# Tuning a nanobody against a cyanobacterial 2Fe-2S ferredoxin

Target, a 2Fe-2S ferredoxin from Cyanophyceae: MVESMAPSTAPSIAQTTYKCVSICQYQSCQRNGSAEVLAMFQQLRLPEFTVSGCGCLGQCSSGPTVKVNPDDVWYCRVKPTDVPEIIEQHLQEGKPVDRLLHPRIHPRFY

Starting nanobody: EVQLQASGGGFVQPGGSLRLSCAASGAISSMSSAGWFRQAPGKEREFVSAIYLKYPNLHYYADSVKGRFTISRDNSKNTVYLQMNSLRAEDTATYYCAWGDRFFGYPAEVYWGQGTQVTVSS

A model of the two together, with the target as the first chain:
Amino acid sequence: MVESMAPSTAPSIAQTTYKCVSICQYQSCQRNGSAEVLAMFQQLRLPEFTVSGCGCLGQCSSGPTVKVNPDDVWYCRVKPTDVPEIIEQHLQEGKPVDRLLHPRIHPRFY
Amino acid sequence: EVQLQASGGGFVQPGGSLRLSCAASGAISSMSSAGWFRQAPGKEREFVSAIYLKYPNLHYYADSVKGRFTISRDNSKNTVYLQMNSLRAEDTATYYCAWGDRFFGYPAEVYWGQGTQVTVSS
Repeated sequence: MVESMAPSTAPSIAQTTYKCVSICQYQSCQRNGSAEVLAMFQQLRLPEFTVSGCGCLGQCSSGPTVKVNPDDVWYCRVKPTDVPEIIEQHLQEGKPVDRLLHPRIHPRFY
Repeated sequence: EVQLQASGGGFVQPGGSLRLSCAASGAISSMSSAGWFRQAPGKEREFVSAIYLKYPNLHYYADSVKGRFTISRDNSKNTVYLQMNSLRAEDTATYYCAWGDRFFGYPAEVYWGQGTQVTVSS
């Protein structure tokens, strides 16, 4: 039986750590699949984050580029199949996905 | 066309455990999410937990049940479960399972099961 549900019954995002995911939708990132990356984040919404498309982030040669705020974490070459791992490991558990980190923005230290 | 059968409710003492089951049938192939809501007498229905059916590691819990309740899905069945441990009197409610698309989206269309009563009393 289909019943409409008022939005007030859905979970709210108040009182959780809140992250904003920006996904570059500039033409070269779109050619490399950034629209599909955005769609995957939108399909897998959770109260811990919002997601939106944005203009060029200056890193399109390494696209699809994904930036997570307020963490200031930049991912590059993100594929739709990477999205569940980003959500689970980074957005829910707080640990960035090292293999996807933009190497020039997030250099390794010893 | 979508039918949801919730079961597993009952009476327990505080600190006890119950496992709720929700079996879905019908035209459910387009649904992305399933979950549990509850309603105590005189209160509005409230969210308990939800899970993404294709990505069951992606799940979410209301703060009031985190650490005590676990939502899961049987990979071979159209069935989701709610394992409820360390039950408290405030968990007393009618529990409703729900299946739908984009529980965290707006607007949300949700199919509801019949409720199953959980009563926690000393």

All structures and outcomes described here were computed, and none was measured in an experiment. Residues are numbered sequentially along each chain, without an antibody scheme.

The site combined the target's Leu44–Glu48 loop, a helical surface bearing Pro84, Ile87, Glu88 and Gln92, and its N-terminal segment. The nanobody's CDR2 bridged loop and helix, while CDR3 and the framework met the loop and the N-terminal segment. Mutations always refer to the nanobody, and each step was built on, and compared with, the running best.

## Step 1

Tyr55→Phe + His59→Thr + Tyr106→Met + Val110→Gln gave much lower predicted affinity. Tyr55 had rested on the target's Leu44 and Pro84, while the backbones of His59 and Val110 had hydrogen-bonded to its Gln92 and Glu3. Tyr106 had no lasting contact. The variant could not be placed reliably, and no single mutation could be blamed.

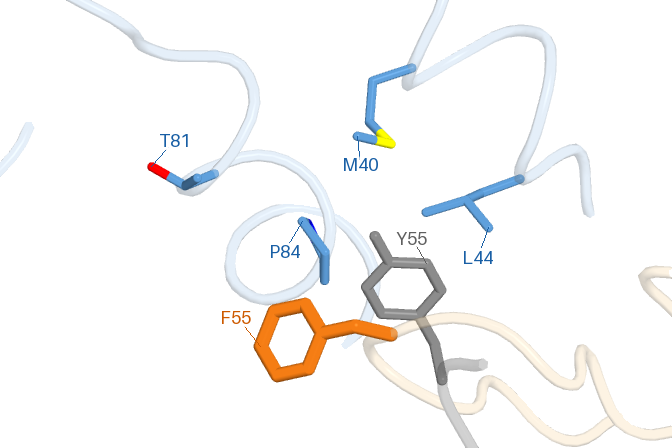
Tyr55→Phe is overlaid on the earlier pose near target Met40, Leu44 and Pro84, with the old side chain gray, the new one orange and target residues blue. These views use one predicted model apiece and draw its polar contacts as dashes; some don't hold up in repeat predictions, and the text doesn't count them.

## Step 2

Met31→Phe + Leu53→Ile + Phe104→Leu + Val110→Ile was predicted to be harmful. Phe104 had covered the target's Pro11, Arg45, Leu46 and Pro47, but the smaller leucine kept only Pro11. Position 110 lost its backbone bond to target Glu3, and positions 31 and 53 stayed out of contact. These losses may have outweighed a new hydrogen bond from Asn57 to target Glu88.

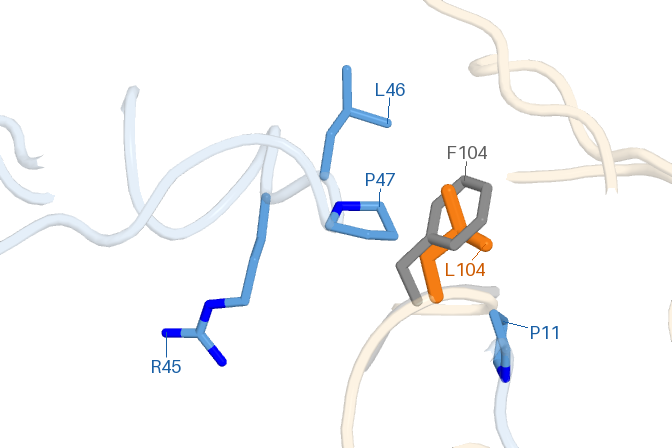
Phe104→Leu is shown with target Pro11, Arg45, Leu46 and Pro47.

## Step 3

With Tyr55→Met + Leu58→His + Phe104→Thr, the design was far less likely to bind, by the model. Leu58 had nestled among the target's Leu44, Pro84, Ile87 and Glu88, a largely nonpolar patch that may suit histidine poorly. Two contacting aromatic rings disappeared as well, and no dependable pose remained.

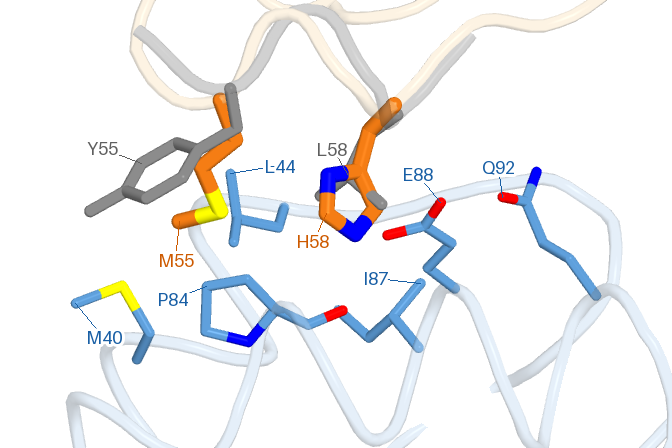
Leu58→His and Tyr55→Met are laid onto the earlier pose beside target Leu44, Pro84, Ile87 and Glu88.

## Step 4

Tyr55→Phe + Leu58→Phe + Phe103→Ser was expected to hurt badly. Positions 55 and 58 stayed hydrophobic, and Phe103 had only grazed target Pro11, yet the binding mode became uncertain. A ring at 58 might crowd the helix, although the mutations' effects could not be separated.

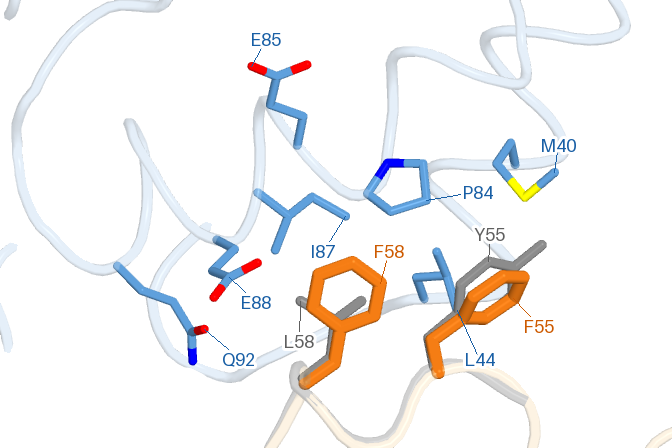
Leu58→Phe and Tyr55→Phe appear on the earlier pose near target Leu44, Pro84 and Ile87.

## Step 5

Phe104→Arg alone was predicted to be severely damaging. A ring lying against the target's Pro11, Leu46 and Pro47 gave way to a flexible, positive side chain, and the model found no convincing arrangement. Lost nonpolar packing and repulsion from target Arg45 are both plausible causes.

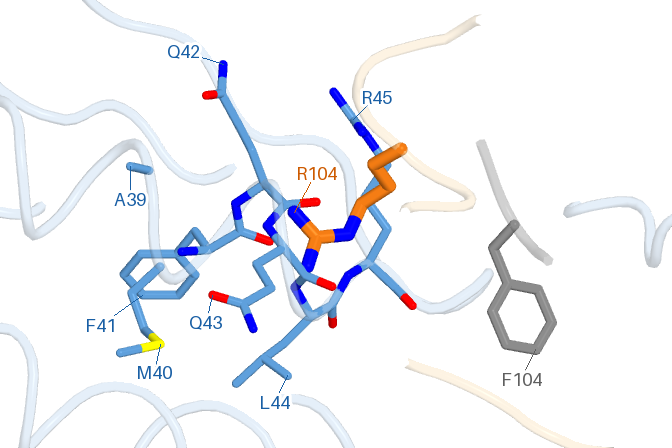
Phe104→Arg is superimposed on the earlier pose near target Gln42, Gln43, Leu44 and Arg45.

## Step 6

Ile28→Thr was predicted to be harmless, with no real gain. This CDR1 position made no persistent contact before or after, which probably explains why added polarity mattered little. The starting design remained the running best.

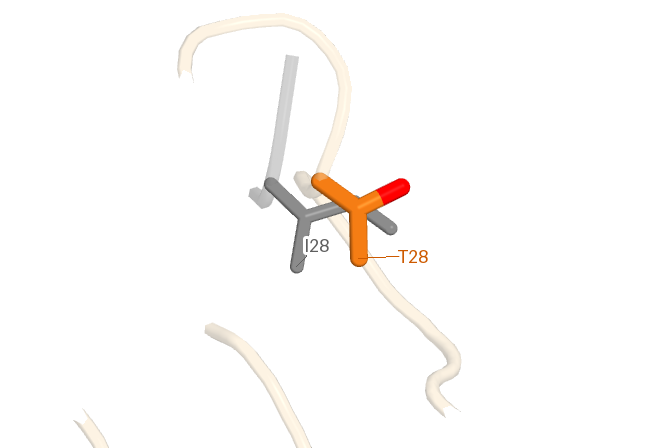
Ile28→Thr is shown with no target residue near enough to draw.

## Step 7

Predicted affinity was far lower after Gly100→Ala. This CDR3 glycine had no stable contact with the target, so contacts do not explain why the pose became unreliable. Glycine permits backbone angles and tight spaces that alanine does not, and the loop may have needed that freedom.

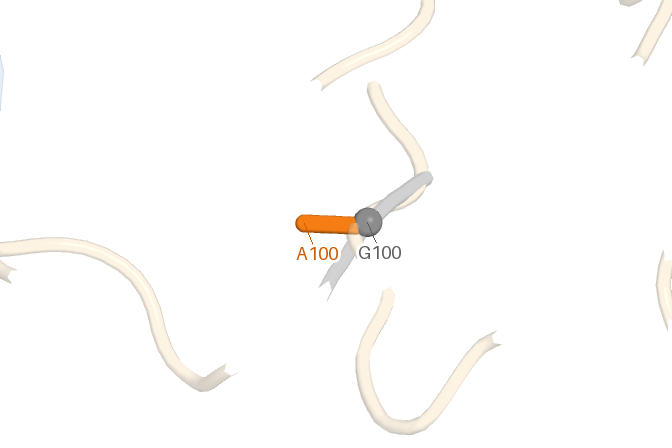
Gly100→Ala is placed on the earlier pose, with no target residue within drawing range.

## Step 8

Leu53→Ile + Asn57→Thr + Gly100→Ala + Pro107→Arg was predicted to be very harmful. Only Asn57 had been in regular contact, against target Glu88, and the variant had no trustworthy pose. Gly100→Ala could account for this by itself, so little was learned about the others.

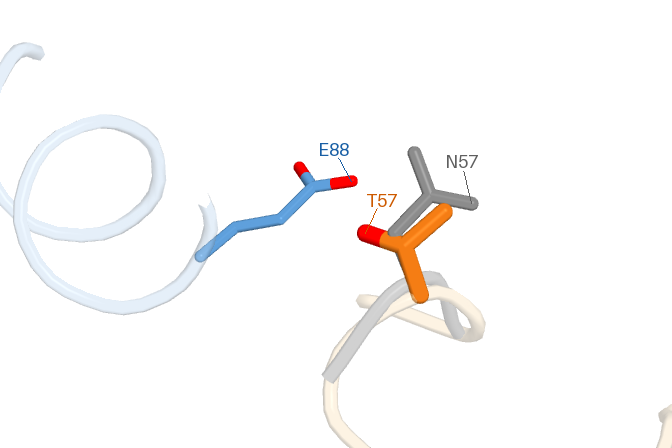
Asn57→Thr is overlaid on the earlier pose beside target Glu88.

## Step 9

Tyr55→His made the nanobody much less likely to bind, by the model, which no longer settled on a pose. The smaller, more polar ring probably covers the target's Leu44 and Pro84 less well than tyrosine. This mutation came alone, so position 55 itself was sensitive.

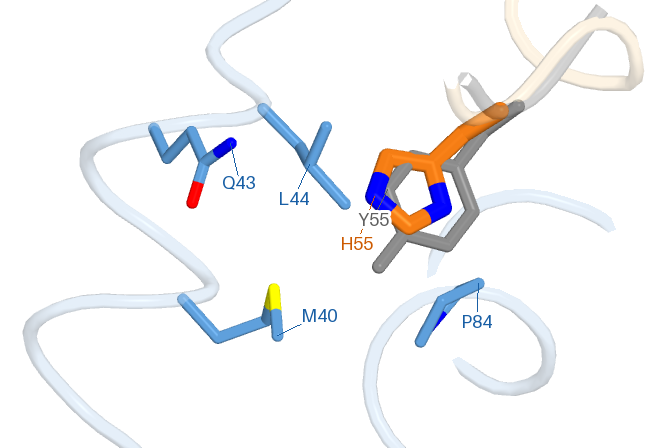
Tyr55→His is laid onto the earlier pose among target Met40, Gln43, Leu44 and Pro84.

## Step 10

Predicted affinity was higher with Asn57→Gln. Both amides lay against target Glu88, but glutamine is one methylene longer. The pose shifted, and Phe104 left the target's Arg45 while now covering its Ile13, Leu46 and Pro47. The extra reach may have let CDR2 sit more comfortably. This variant became the running best.

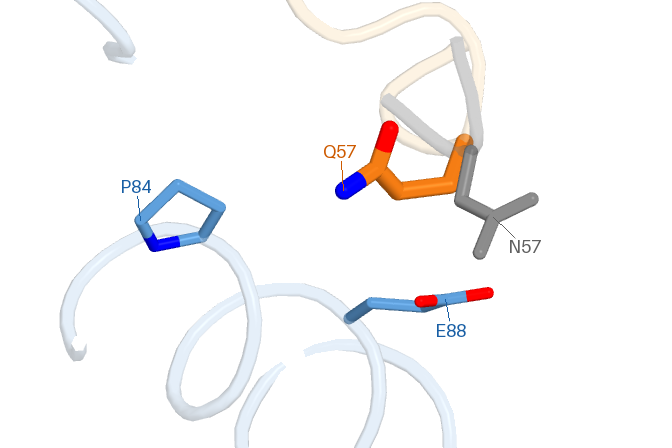
Asn57→Gln is shown next to target Pro84 and Glu88.

## Step 11

Phe104→Tyr + Pro107→Trp + Tyr111→Phe was predicted to be highly damaging. Pro107 had made no steady contact, and Tyr111 had only brushed target Met5. A hydroxyl at 104 might fit poorly against the target's Ile13, Leu46 and Pro47, or tryptophan might distort CDR3. Without a reliable pose, the cause stayed open.

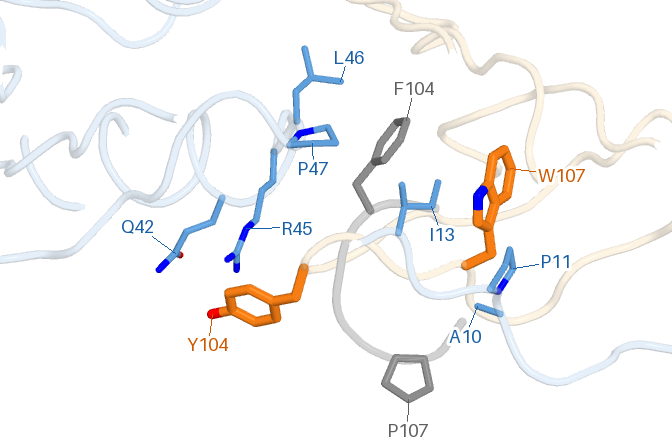
Phe104→Tyr and Pro107→Trp are superimposed on the earlier pose near target Pro11, Ile13, Leu46 and Pro47.

## Step 12

Tyr55→Gln + Phe104→Tyr + Val110→Thr + Tyr111→Gln gave far lower predicted affinity and no clear binding mode. Positions 110 and 111 had only skimmed the target's N-terminal segment. Added polarity at 55 and 104, which both faced nonpolar target residues, is the likelier explanation.

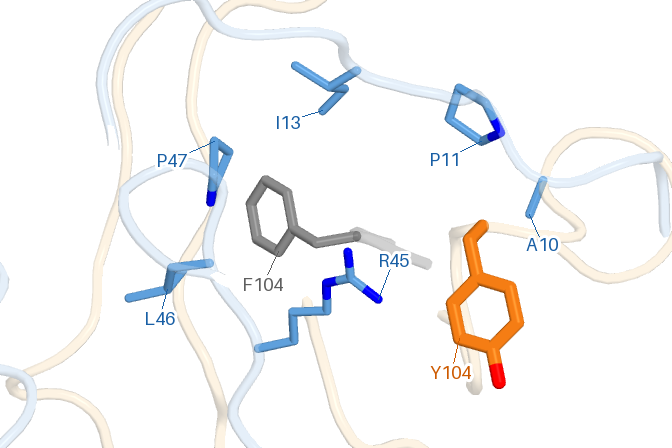
Phe104→Tyr appears on the earlier pose beside target Ile13, Arg45, Leu46 and Pro47.

## Step 13

Tyr52→Arg + Phe103→Ile + Tyr106→Ile + Tyr111→Val was expected to hurt greatly, and the complex was left ill-defined. Tyr52 had hydrogen-bonded to the backbone of the target's Gln43 and Arg45 while lying along its Leu44–Leu46 stretch. The other three had made only glancing contacts. Losing that dual role is the leading suspect, though it was not tested alone.

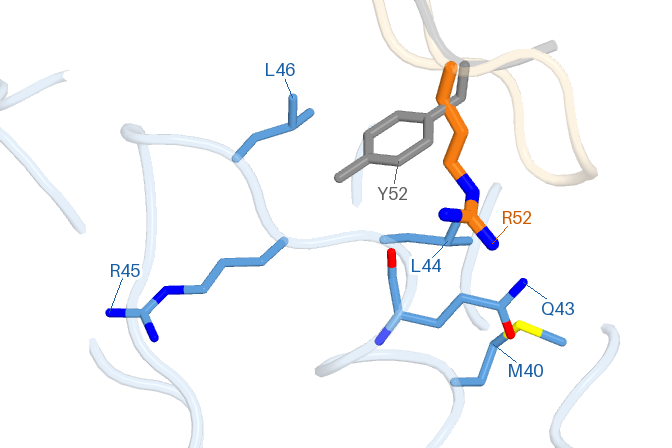
Tyr52→Arg is overlaid on the earlier pose near target Gln43, Leu44, Arg45 and Leu46.

## Step 14

Leu53→Ile + Tyr106→Gln + Pro107→Thr was predicted to be advantageous. Position 53 remained out of contact, and 106 gave up a faint touch on target Ala10. Thr107 met target Thr9, where proline had made no steady contact. Phe104 also regained target Arg45, and Trp112 reached target Pro11. Removing proline may have relaxed CDR3, but the credit belonged to the set, and all three were carried forward.

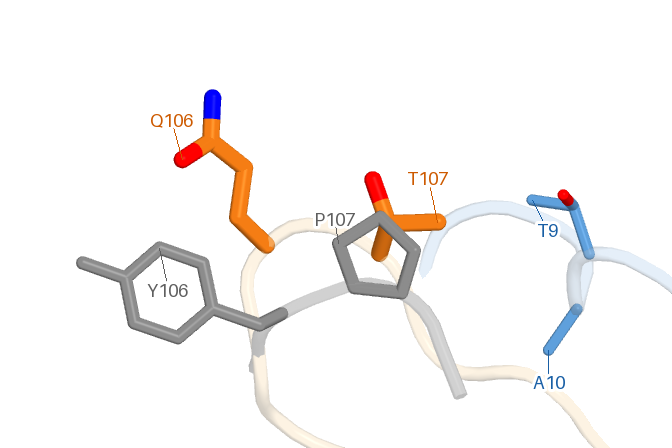
Tyr106→Gln and Pro107→Thr are shown with target Thr9 and Ala10.

## Step 15

Arg102→Leu was predicted to be tolerated, leaving the outlook essentially unchanged. Arginine had no lasting contact, and leucine just grazed target Ile13. Phe103 took over the target's Leu46 and Pro47, while Phe104 left those residues and Ile13 for its Gln43. The exchange apparently balanced out, and the mutation was not kept at this step.

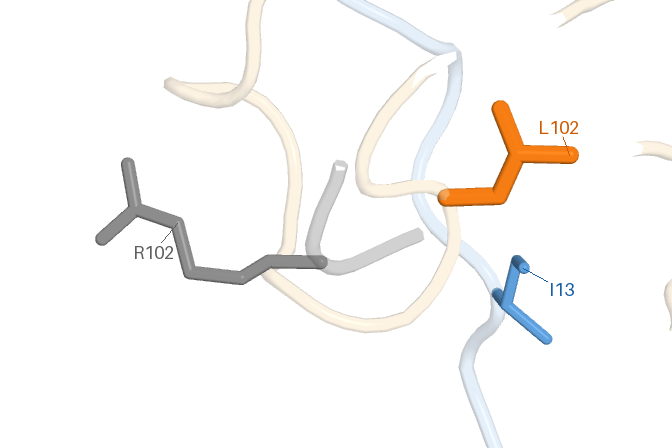
Arg102→Leu is shown near target Ile13, with the old binder laid onto the new pose.

## Step 16

After Ile28→Thr + Gln57→Thr + Gly100→Ala + Glu109→Arg, binding was far less likely, by the model, and no pose was credible. The set shortened the side chain facing target Glu88 and reversed a charge near its Pro7 and Ser8. It also included Gly100→Ala, which may again have been enough to explain the drop.

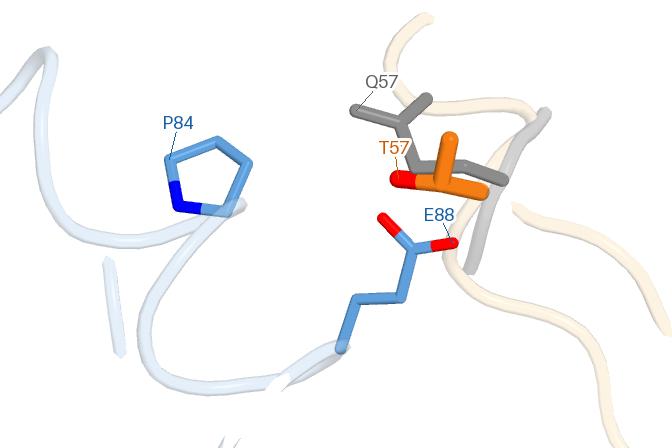
Gln57→Thr is placed on the earlier pose beside target Pro84 and Glu88.

## Step 17

Ala34→Pro + Arg102→Leu + Phe104→Leu + Tyr111→His was predicted to be helpful. Of the four target residues that Phe104 had covered, leucine kept only Arg45, but Phe103 picked up Ile13 and Leu46. Leu102 brushed target Ile13, and Tyr52 gained packing against target Gln43. His111 left target Pro7, hydrogen bonds from Ala108 to target Ala10 and from Trp112 to target Ser8 disappeared, and position 34 stayed out of contact.

Unlike in step 2, a neighboring ring covered the patch that position 104 vacated, which may explain why leucine was now acceptable. No individual mutation could be credited, and all four were kept.

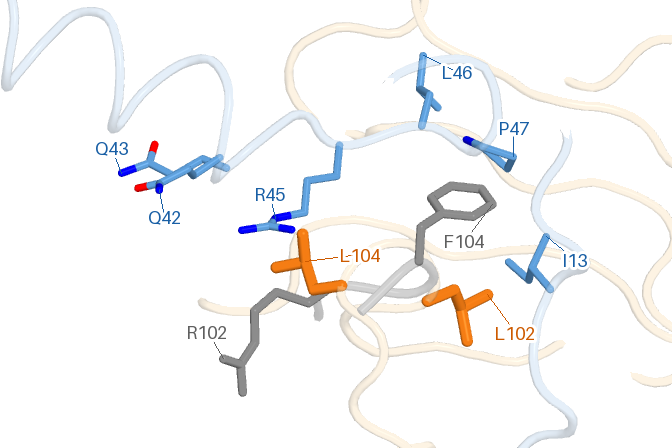
Phe104→Leu and Arg102→Leu are shown with target Ile13, Arg45, Leu46 and Pro47.

## The resulting design

The best design overall carried Ala34→Pro + Leu53→Ile + Asn57→Gln + Arg102→Leu + Phe104→Leu + Tyr106→Gln + Pro107→Thr + Tyr111→His. Its predicted affinity was much higher than at the start, and its interface was modelled with confidence.

Final nanobody: EVQLQASGGGFVQPGGSLRLSCAASGAISSMSSPGWFRQAPGKEREFVSAIYIKYPQLHYYADSVKGRFTISRDNSKNTVYLQMNSLRAEDTATYYCAWGDLFLGQTAEVHWGQGTQVTVSS

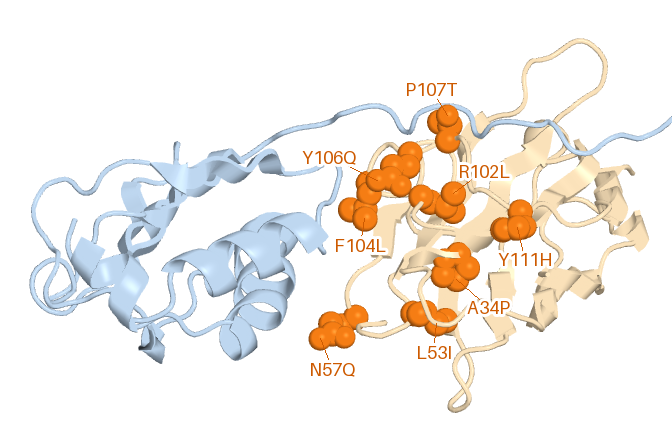
The whole final complex shows the target in pale blue and the nanobody in pale orange, with side chains that differ from the start as orange spheres.

## What this target wants from a binder

The predictions favor a CDR2 that keeps Tyr52 against the target's Gln43–Leu46 stretch, Tyr55 over its Leu44 and Pro84, and Leu58 against its Ile87 and neighbors. At 57, facing target Glu88, they prefer glutamine to asparagine. The backbone of His59 supplies a hydrogen bond to target Gln92.

In CDR3, they favor a phenylalanine over the target's Ile13, Leu46 and Pro47, supplied from either 104 or 103. Framework residues complete the modelled interface: Phe37 and Trp112 meet target Pro11, while Phe47 and Tyr60 meet target Ile13.

The clearest things to avoid are histidine at 55, arginine at 104 and alanine at 100, each predicted to be very damaging alone. Replacing Tyr52 or Leu58 also looks risky, though both were changed only alongside other mutations.